# Mutating a helical minibinder against a polyhydroxyalkanoate synthesis regulator

The surface this binder covers is a long, mostly helical stretch of a Campylobacterales polyhydroxyalkanoate synthesis regulator. Leucine, methionine, alanine and glycine make much of it nonpolar, with glutamates and lysines alongside.

Target sequence: MEKFTPGDLVKMGLGAMLIAKEKAEELIDEAVKQGEVSKDEADKMLAKLKKEAEESTKEAQKTLKSEIHSALKEFGLATKEDITALKREITALKKALESKES

Starting binder, two helices and 63 residues: SKLIKKIKELTKEIKEIAEIMKIKKDEIGDKDDESIKTVIPPVKFLFLVVKLLDKLLEKIEKN

Predicted starting complex, target first:
Amino acid sequence: MEKFTPGDLVKMGLGAMLIAKEKAEELIDEAVKQGEVSKDEADKMLAKLKKEAEESTKEAQKTLKSEIHSALKEFGLATKEDITALKREITALKKALESKES
Amino acid sequence: SKLIKKIKELTKEIKEIAEIMKIKKDEIGDKDDESIKTVIPPVKFLFLVVKLLDKLLEKIEKN
């Protein structure tokens, strides 16, 4: 029996958000079909749901990725971004040296 | 109508889920840990859905 972890909480939050969005969208569509809400009003509600869900998902994932990246740097490990930056510096130095040799 | 009942039931379920998430967050502790902060955006979204469902219900009841 494992304790409830921060990773479990993130999964629960993202899952709950997506389920709530899907179910709300179904009820909005049903309201249009029953003639209770106009299609224009429903489209505004649906657009707001999609935008807010995307923003919330990105914020949650961004925070998690930033935490992992910081932990790797604290242990002295390079990230892909660190390696890419180093490759760019090597390439620039190589070009500078090649200029001198001609 | 069935639609009104479904909207009210979903609103209640979402509120319950948001409360459970808040309780679970408090059980892990409020630390400088960024992983705990990843729950805040989903909880805010759940309350936005509640507000939208309340608005939808209001429109249906006026018609």
């Amino acid at each position: 029996m494992e304790k409830f972890t921060p990773g479990d909480l993130v999964k629960m939050g993202l899952g709950a958000m997506l389920i709530a969005k899907e179910k709300a969208e179904e009820l909005i569509d049903e309201a249009v079909k029953q003639g209770e809400v106009s299609k224009d009003e429903a489209d505004k509600m649906l657009a707001k749901l999609k935008k807010e869900a995307e923003e919330s998902t990105k914020e949650a994932q961004k925070t998690l990725k930033s935490e992992i990246h910081s932990a790797l740097k604290e242990f002295g490990l390079a990230t892909k971004e660190d390696i890419t930056a180093l490759k760019r510096e090597i390439t620039a130095l190589k070009k500078a040296l090649e200029s001198k040799e001609s | 109508s069935k639609l009104i009942k479904k909207i009210k039931e979903l609103t209640k379920e979402i509120k319950e889920i948001a409360e459970i998430m808040k309780i679970k967050k408090d059980e892990i502790g409020d630390k400088d840990d960024e992983s705990i902060k990843t729950v805040i955006p989903p909880v805010k979204f759940l309350f936005l859905v509640v507000k939208l469902l309340d608005k939808l219900l209001e429109k249906i009841e006026k018609n």

All structures and binding changes here come from computational predictions of the interface, not from measurements. Each trial is compared with the parent sequence, meaning the best design so far. Mutations are always in the binder.

## Trial 1: E13D/D33A/E34D

Binder D33 sits near the like-charged target E67, while E13 grazes target K23 and E34 grazes target T63 and E67. The mutations make predicted binding no different, so the parent sequence stays. A33 removes the charge pairing, which suggests that this repulsion costs little.

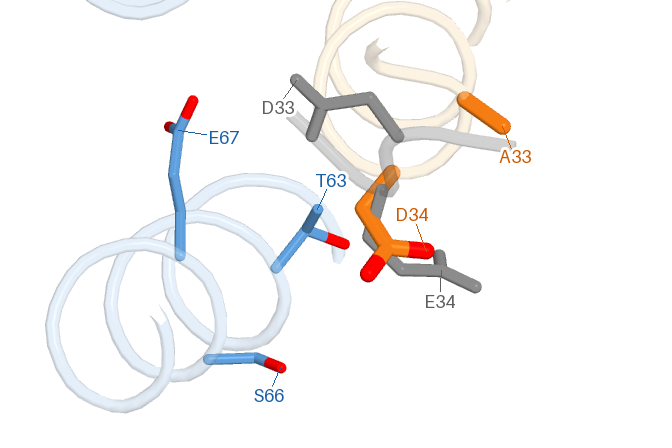
E34D and D33A beside target T63, S66 and E67, with old side chains gray, new ones orange and target residues blue. Dashes in these pictures mark polar contacts in a single prediction; the text follows the consensus of the predictions, so the two can differ.

## Trial 2: E34K/S35A/V39A

Binder E34 lies near target E67, S35 touches target P6 and E67, and V39 rests on target L9. The predicted consequence is preserved binding, and nothing is kept. K34 gains a hydrogen bond to target S70. Both alanines retain the old contacts, so small side chains appear adequate there.

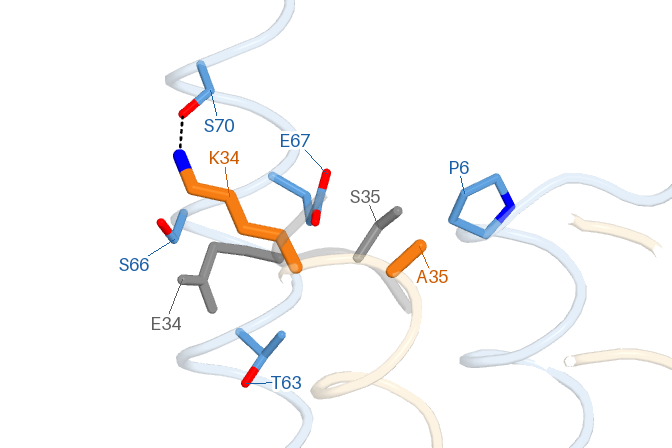
S35A and E34K near target P6, E67 and S70.

## Trial 3: E13K/K37S/F45L

Binder E13 and K37 skim target K23 and T63 respectively, whereas F45 nestles among target M17, K21, L49, E52 and A53. Under these mutations, the modelled interface becomes weaker, and they are dropped. L45 misses target K21, and K13 and S37 make no lasting contact. Leucine may underfill the ring's space.

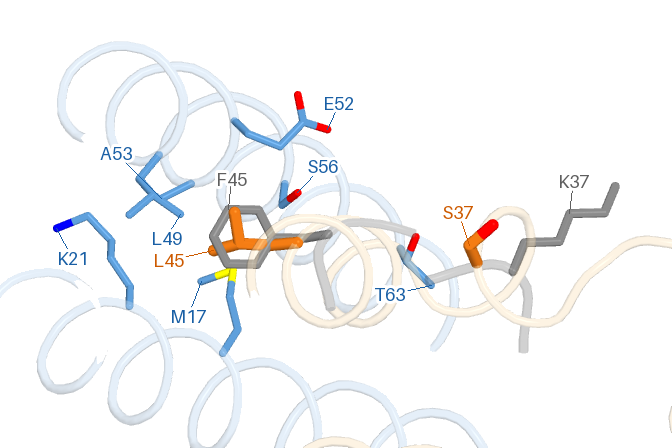
F45L and K37S with target M17, K21, L49 and T63.

## Trial 4: I17F/F45L/L53F

Binder F45 changes again, alongside I17, which brushes target M12 and A16, and L53, which covers target A24. There is reason to expect weaker binding, so the set is discarded. Both new phenylalanines add packing, and L45 keeps all of F45's partners. The contacts offer no clear explanation, though some are lost elsewhere, including binder T38 against target T63.

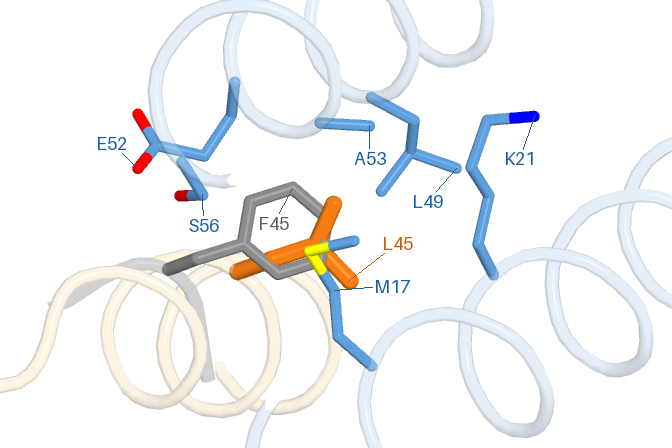
F45L among target M17, K21, L49, E52 and A53.

## Trial 5: I14V/E34R/N63H

Binder I14 meets target A20, E34 grazes target T63 and E67, and N63 hydrogen-bonds to the backbone of target E36. The mutations leave computed binding about the same and are not kept. V14 loosens against target A20 while H63 bonds to target G35 and E36, possibly an even trade.

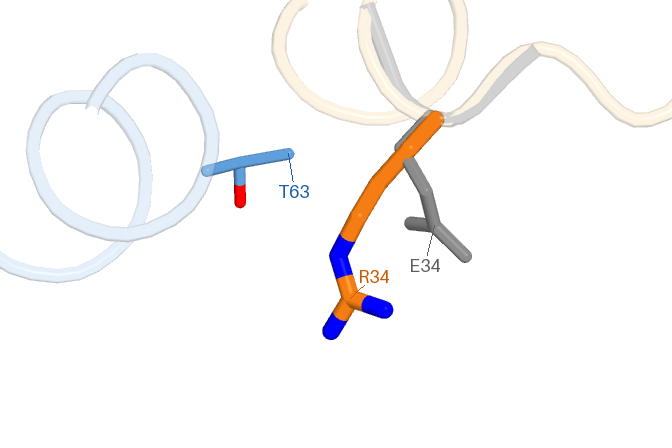
E34R near target T63, with the old binder overlaid on the new pose.

## Trial 6: K37R/V39A/L48M

Binder K37 skims target T63, V39 touches target L9, and L48 leans on target E52. The expected consequence is preserved binding, so the parent sequence stands. M48 also reaches target K48, and A39 still touches target L9, again suggesting that position 39 needs little bulk.

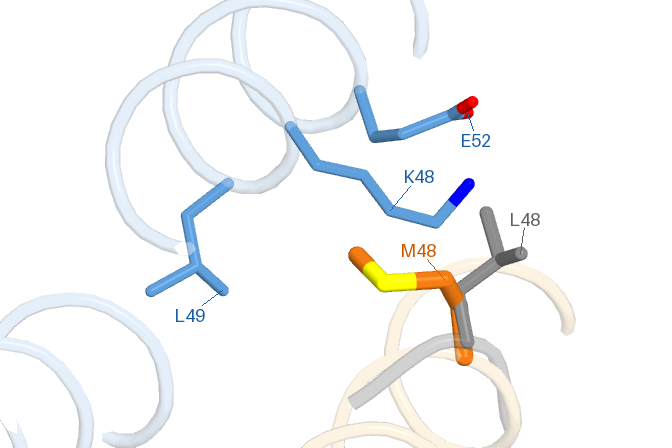
L48M beside target K48, L49 and E52.

## Trial 7: D33A/F45I/K59Y

Binder D33 neighbors target E67, F45 occupies the site around target M17, and K59 forms a salt bridge with target E41. Under this set, the interface is predicted to weaken, and it is dropped. I45 loses target K21, L49 and A53. Y59 cannot form the salt bridge, but binder K55 takes it over, making the missing ring at 45 the likelier cause.

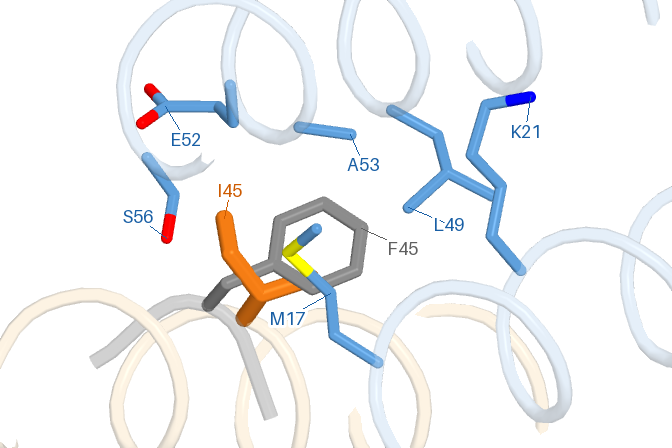
F45I with target M17, K21, L49, A53 and S56.

## Trial 8: M21S/K25M/L46R

Binder M21 covers target M12 and G13, K25 brushes target L9, and L46 sits against target A16. There is reason to expect far weaker binding, and the set is rejected. S21 loses its contacts, and binder K24 and I28 let go of target F4, P6 and L9. R46 brings a charge against nonpolar target A16. Both lost packing and the cost of stripping water from arginine could contribute.

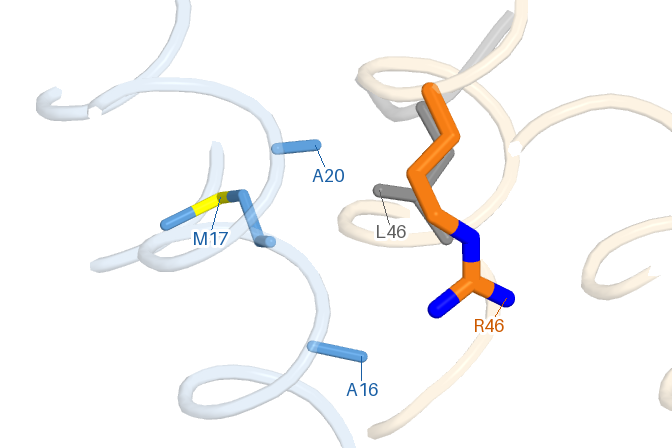
L46R facing target A16, M17 and A20.

## Trial 9: I17T/K24I/P42L

Binder I17 lightly touches target M12 and A16, K24 lies on target F4, and P42 on target G13. The mutations make predicted binding stronger, and all three enter the parent sequence. I24 adds target L9, L42 adds target L14 and S56, and T17 stays marginal. Glycine leaves room for a larger partner, so better hydrophobic filling is plausible, although no mutation is tested alone.

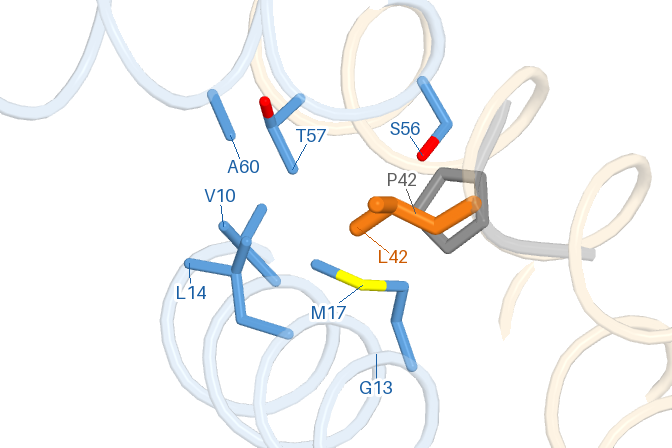
P42L near target G13, L14 and S56.

## Trial 10: I28Y/L52I/I60V

Binder I28 contacts target P6 and L9, L52 contacts target I28, M45 and L49, and I60 meets target E36. The modelled consequence is preserved binding, so none is retained. Y28 hydrogen-bonds to the backbone of target F4 but leaves L9, while I52 exchanges target I28 for K48. Gains and losses may cancel.

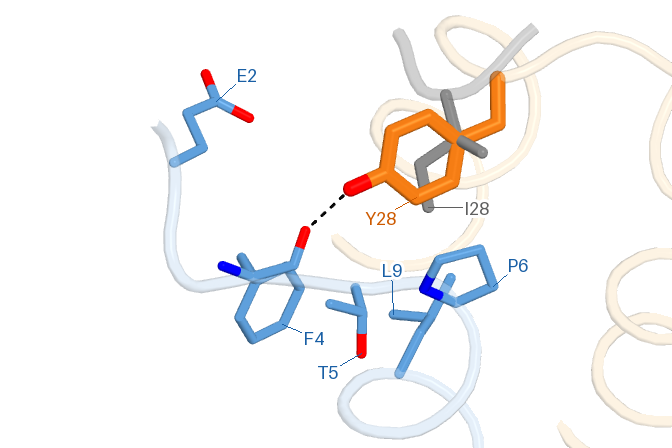
I28Y beside target F4, T5, P6 and L9.

## Trial 11: I24Y/T38V/L56Y

Binder I24 touches target F4 and L9, and L56 touches target I28 and M45. T38 fits among target V10, E59 and A60 and hydrogen-bonds to target T63. Under these mutations, the computed interface becomes far weaker, and they are discarded. Y24 keeps its partners, V38 lacks the bonding hydroxyl, and Y56 shifts toward target A31 and V37 as binder L52 loses packing. The missing bond or crowding by Y56 could be responsible.

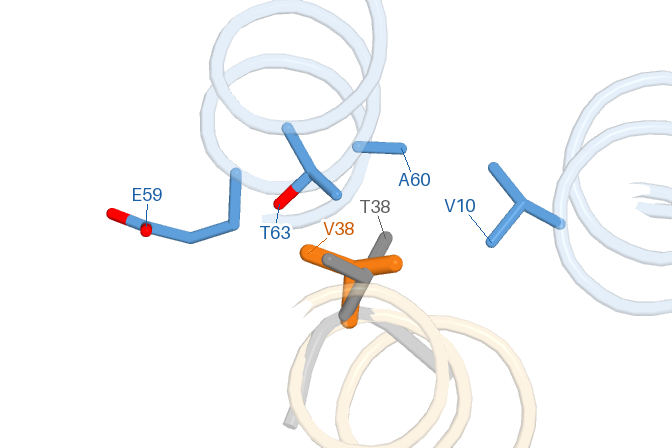
T38V among target V10, E59, A60 and T63.

## Trial 12: I28Y/E34R/P41R

Binder I28 rests on target P6 and L9, E34 now lies near the like-charged target E59, and P41 touches target S56. There is reason to expect stronger binding, and this becomes the parent sequence. R34 and R41 form salt bridges with target E59 and E55 respectively, and Y28 bonds to the backbone of target F4 and T5. Charge complementarity probably helps. However, I28Y and E34R each appeared in neutral sets, so the gain may depend on R41 or on the combination.

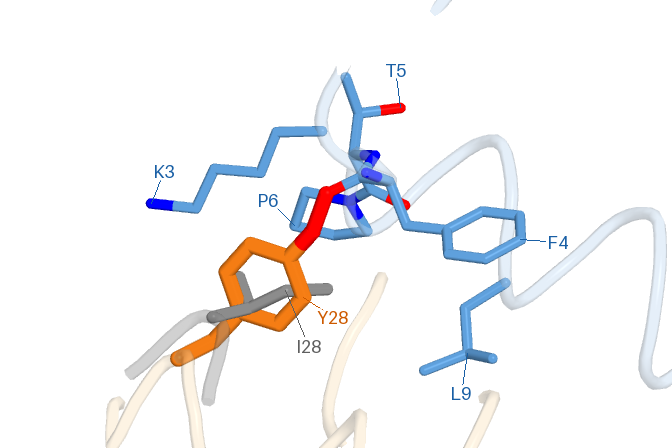
I28Y with target K3, F4, T5 and P6.

## Trial 13: K2I/L52I/K55E

Binder K2 has no stable partner, L52 touches target I28 and M45, and K55 also touches target M45. The mutations make expected binding no different and are left behind. E55 largely withdraws, while I52 trades target I28 for K48 and L49, which may compensate.

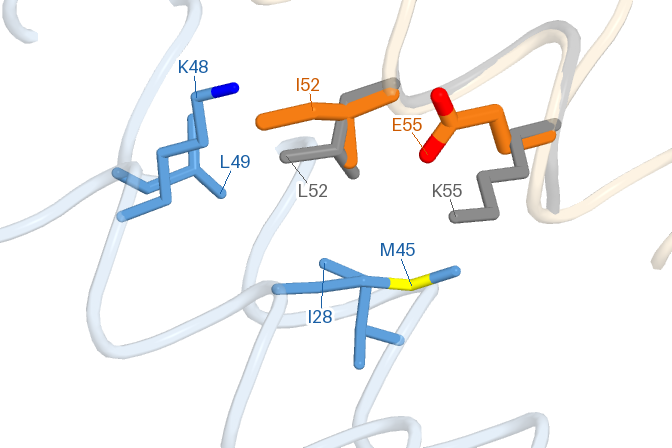
L52I and K55E near target I28, M45, K48 and L49.

## Trial 14: S35A/K44N/K62H

Binder S35 touches target P6 and hydrogen-bonds to target E67, while binder K44 and K62 make no lasting contact. The predicted consequence is preserved binding, with no change of parent sequence. A35 keeps the packing without the bond, so that bond looks dispensable.

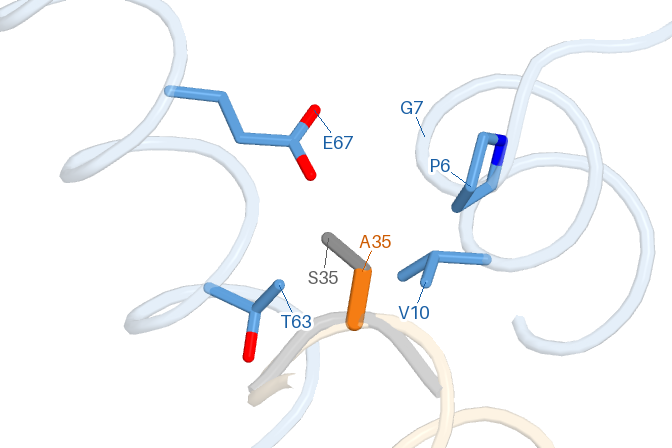
S35A beside target P6 and E67.

## Trial 15: M21Y/K25V/K55E

Binder M21 sits on target G13, K25 grazes target L9, and K55 lies against target M45. Under this set, the modelled interface becomes neither stronger nor weaker, and it is not adopted. Y21 contacts target M12 and G13 and bonds to their backbone, perhaps offsetting the contacts lost at 25 and 55.

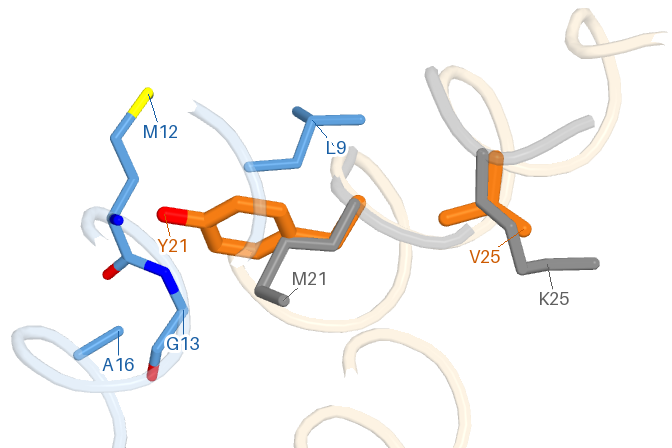
M21Y and K25V with target L9, M12 and G13.

## Trial 16: T17V/T38Y/L56I

Binder T17 brushes target A16, T38 hydrogen-bonds to target T63, and L56 covers target I28 and M45. There is reason to expect far weaker binding, so the set is dropped. V17 and I56 keep the old partners. Y38 leaves target T63 for the backbone of target L14, and binder I7 and M21 lose packing. A ring too large for the site may be prying the interface apart.

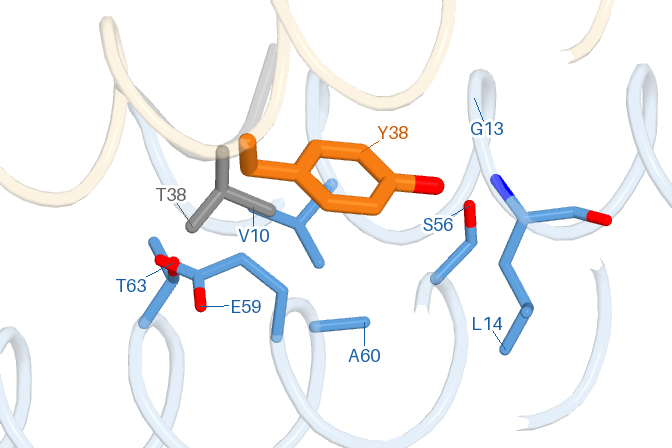
T38Y among target V10, G13, L14 and T63.

## What this target wants from a binder

The best design overall carries I17T/K24I/I28Y/E34R/P41R/P42L, from trials 9 and 12, and is predicted to bind more strongly than the start.

Final sequence: SKLIKKIKELTKEIKETAEIMKIIKDEYGDKDDRSIKTVIRLVKFLFLVVKLLDKLLEKIEKN

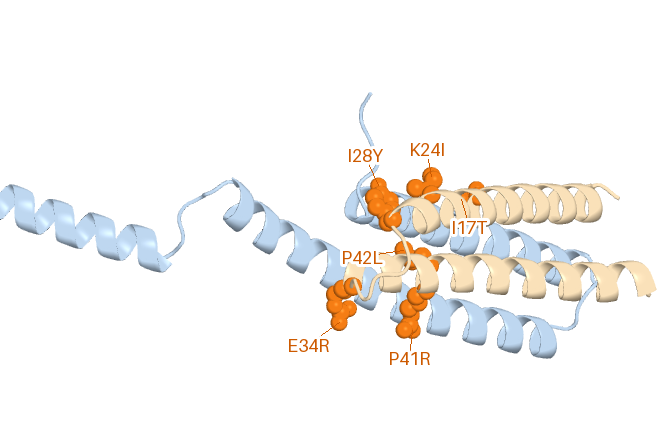
The final complex, with the target pale blue, the binder pale orange and side chains that differ from the start as orange spheres.

The predictions favor a continuous hydrophobic face on the binder: I24 against target F4 and L9, L42 over target G13 and L14, F45 between target M17 and L49, L46 on target A16, and L56 on target I28 and M45. Alongside it, they favor a small hydroxyl-bearing T38 next to target T63, arginines at 34 and 41 facing target E59 and E55, and Y28 along the target's N-terminal backbone. Binder positions 35, 39, 48 and 52 tolerate the modest changes tried.

The predictions disfavor sets that replace F45 with an aliphatic residue, combine a small polar residue at 21 with a charge at 46, or alter T38 and L56 together. Because every trial changes several residues, these preferences remain inferences about individual positions.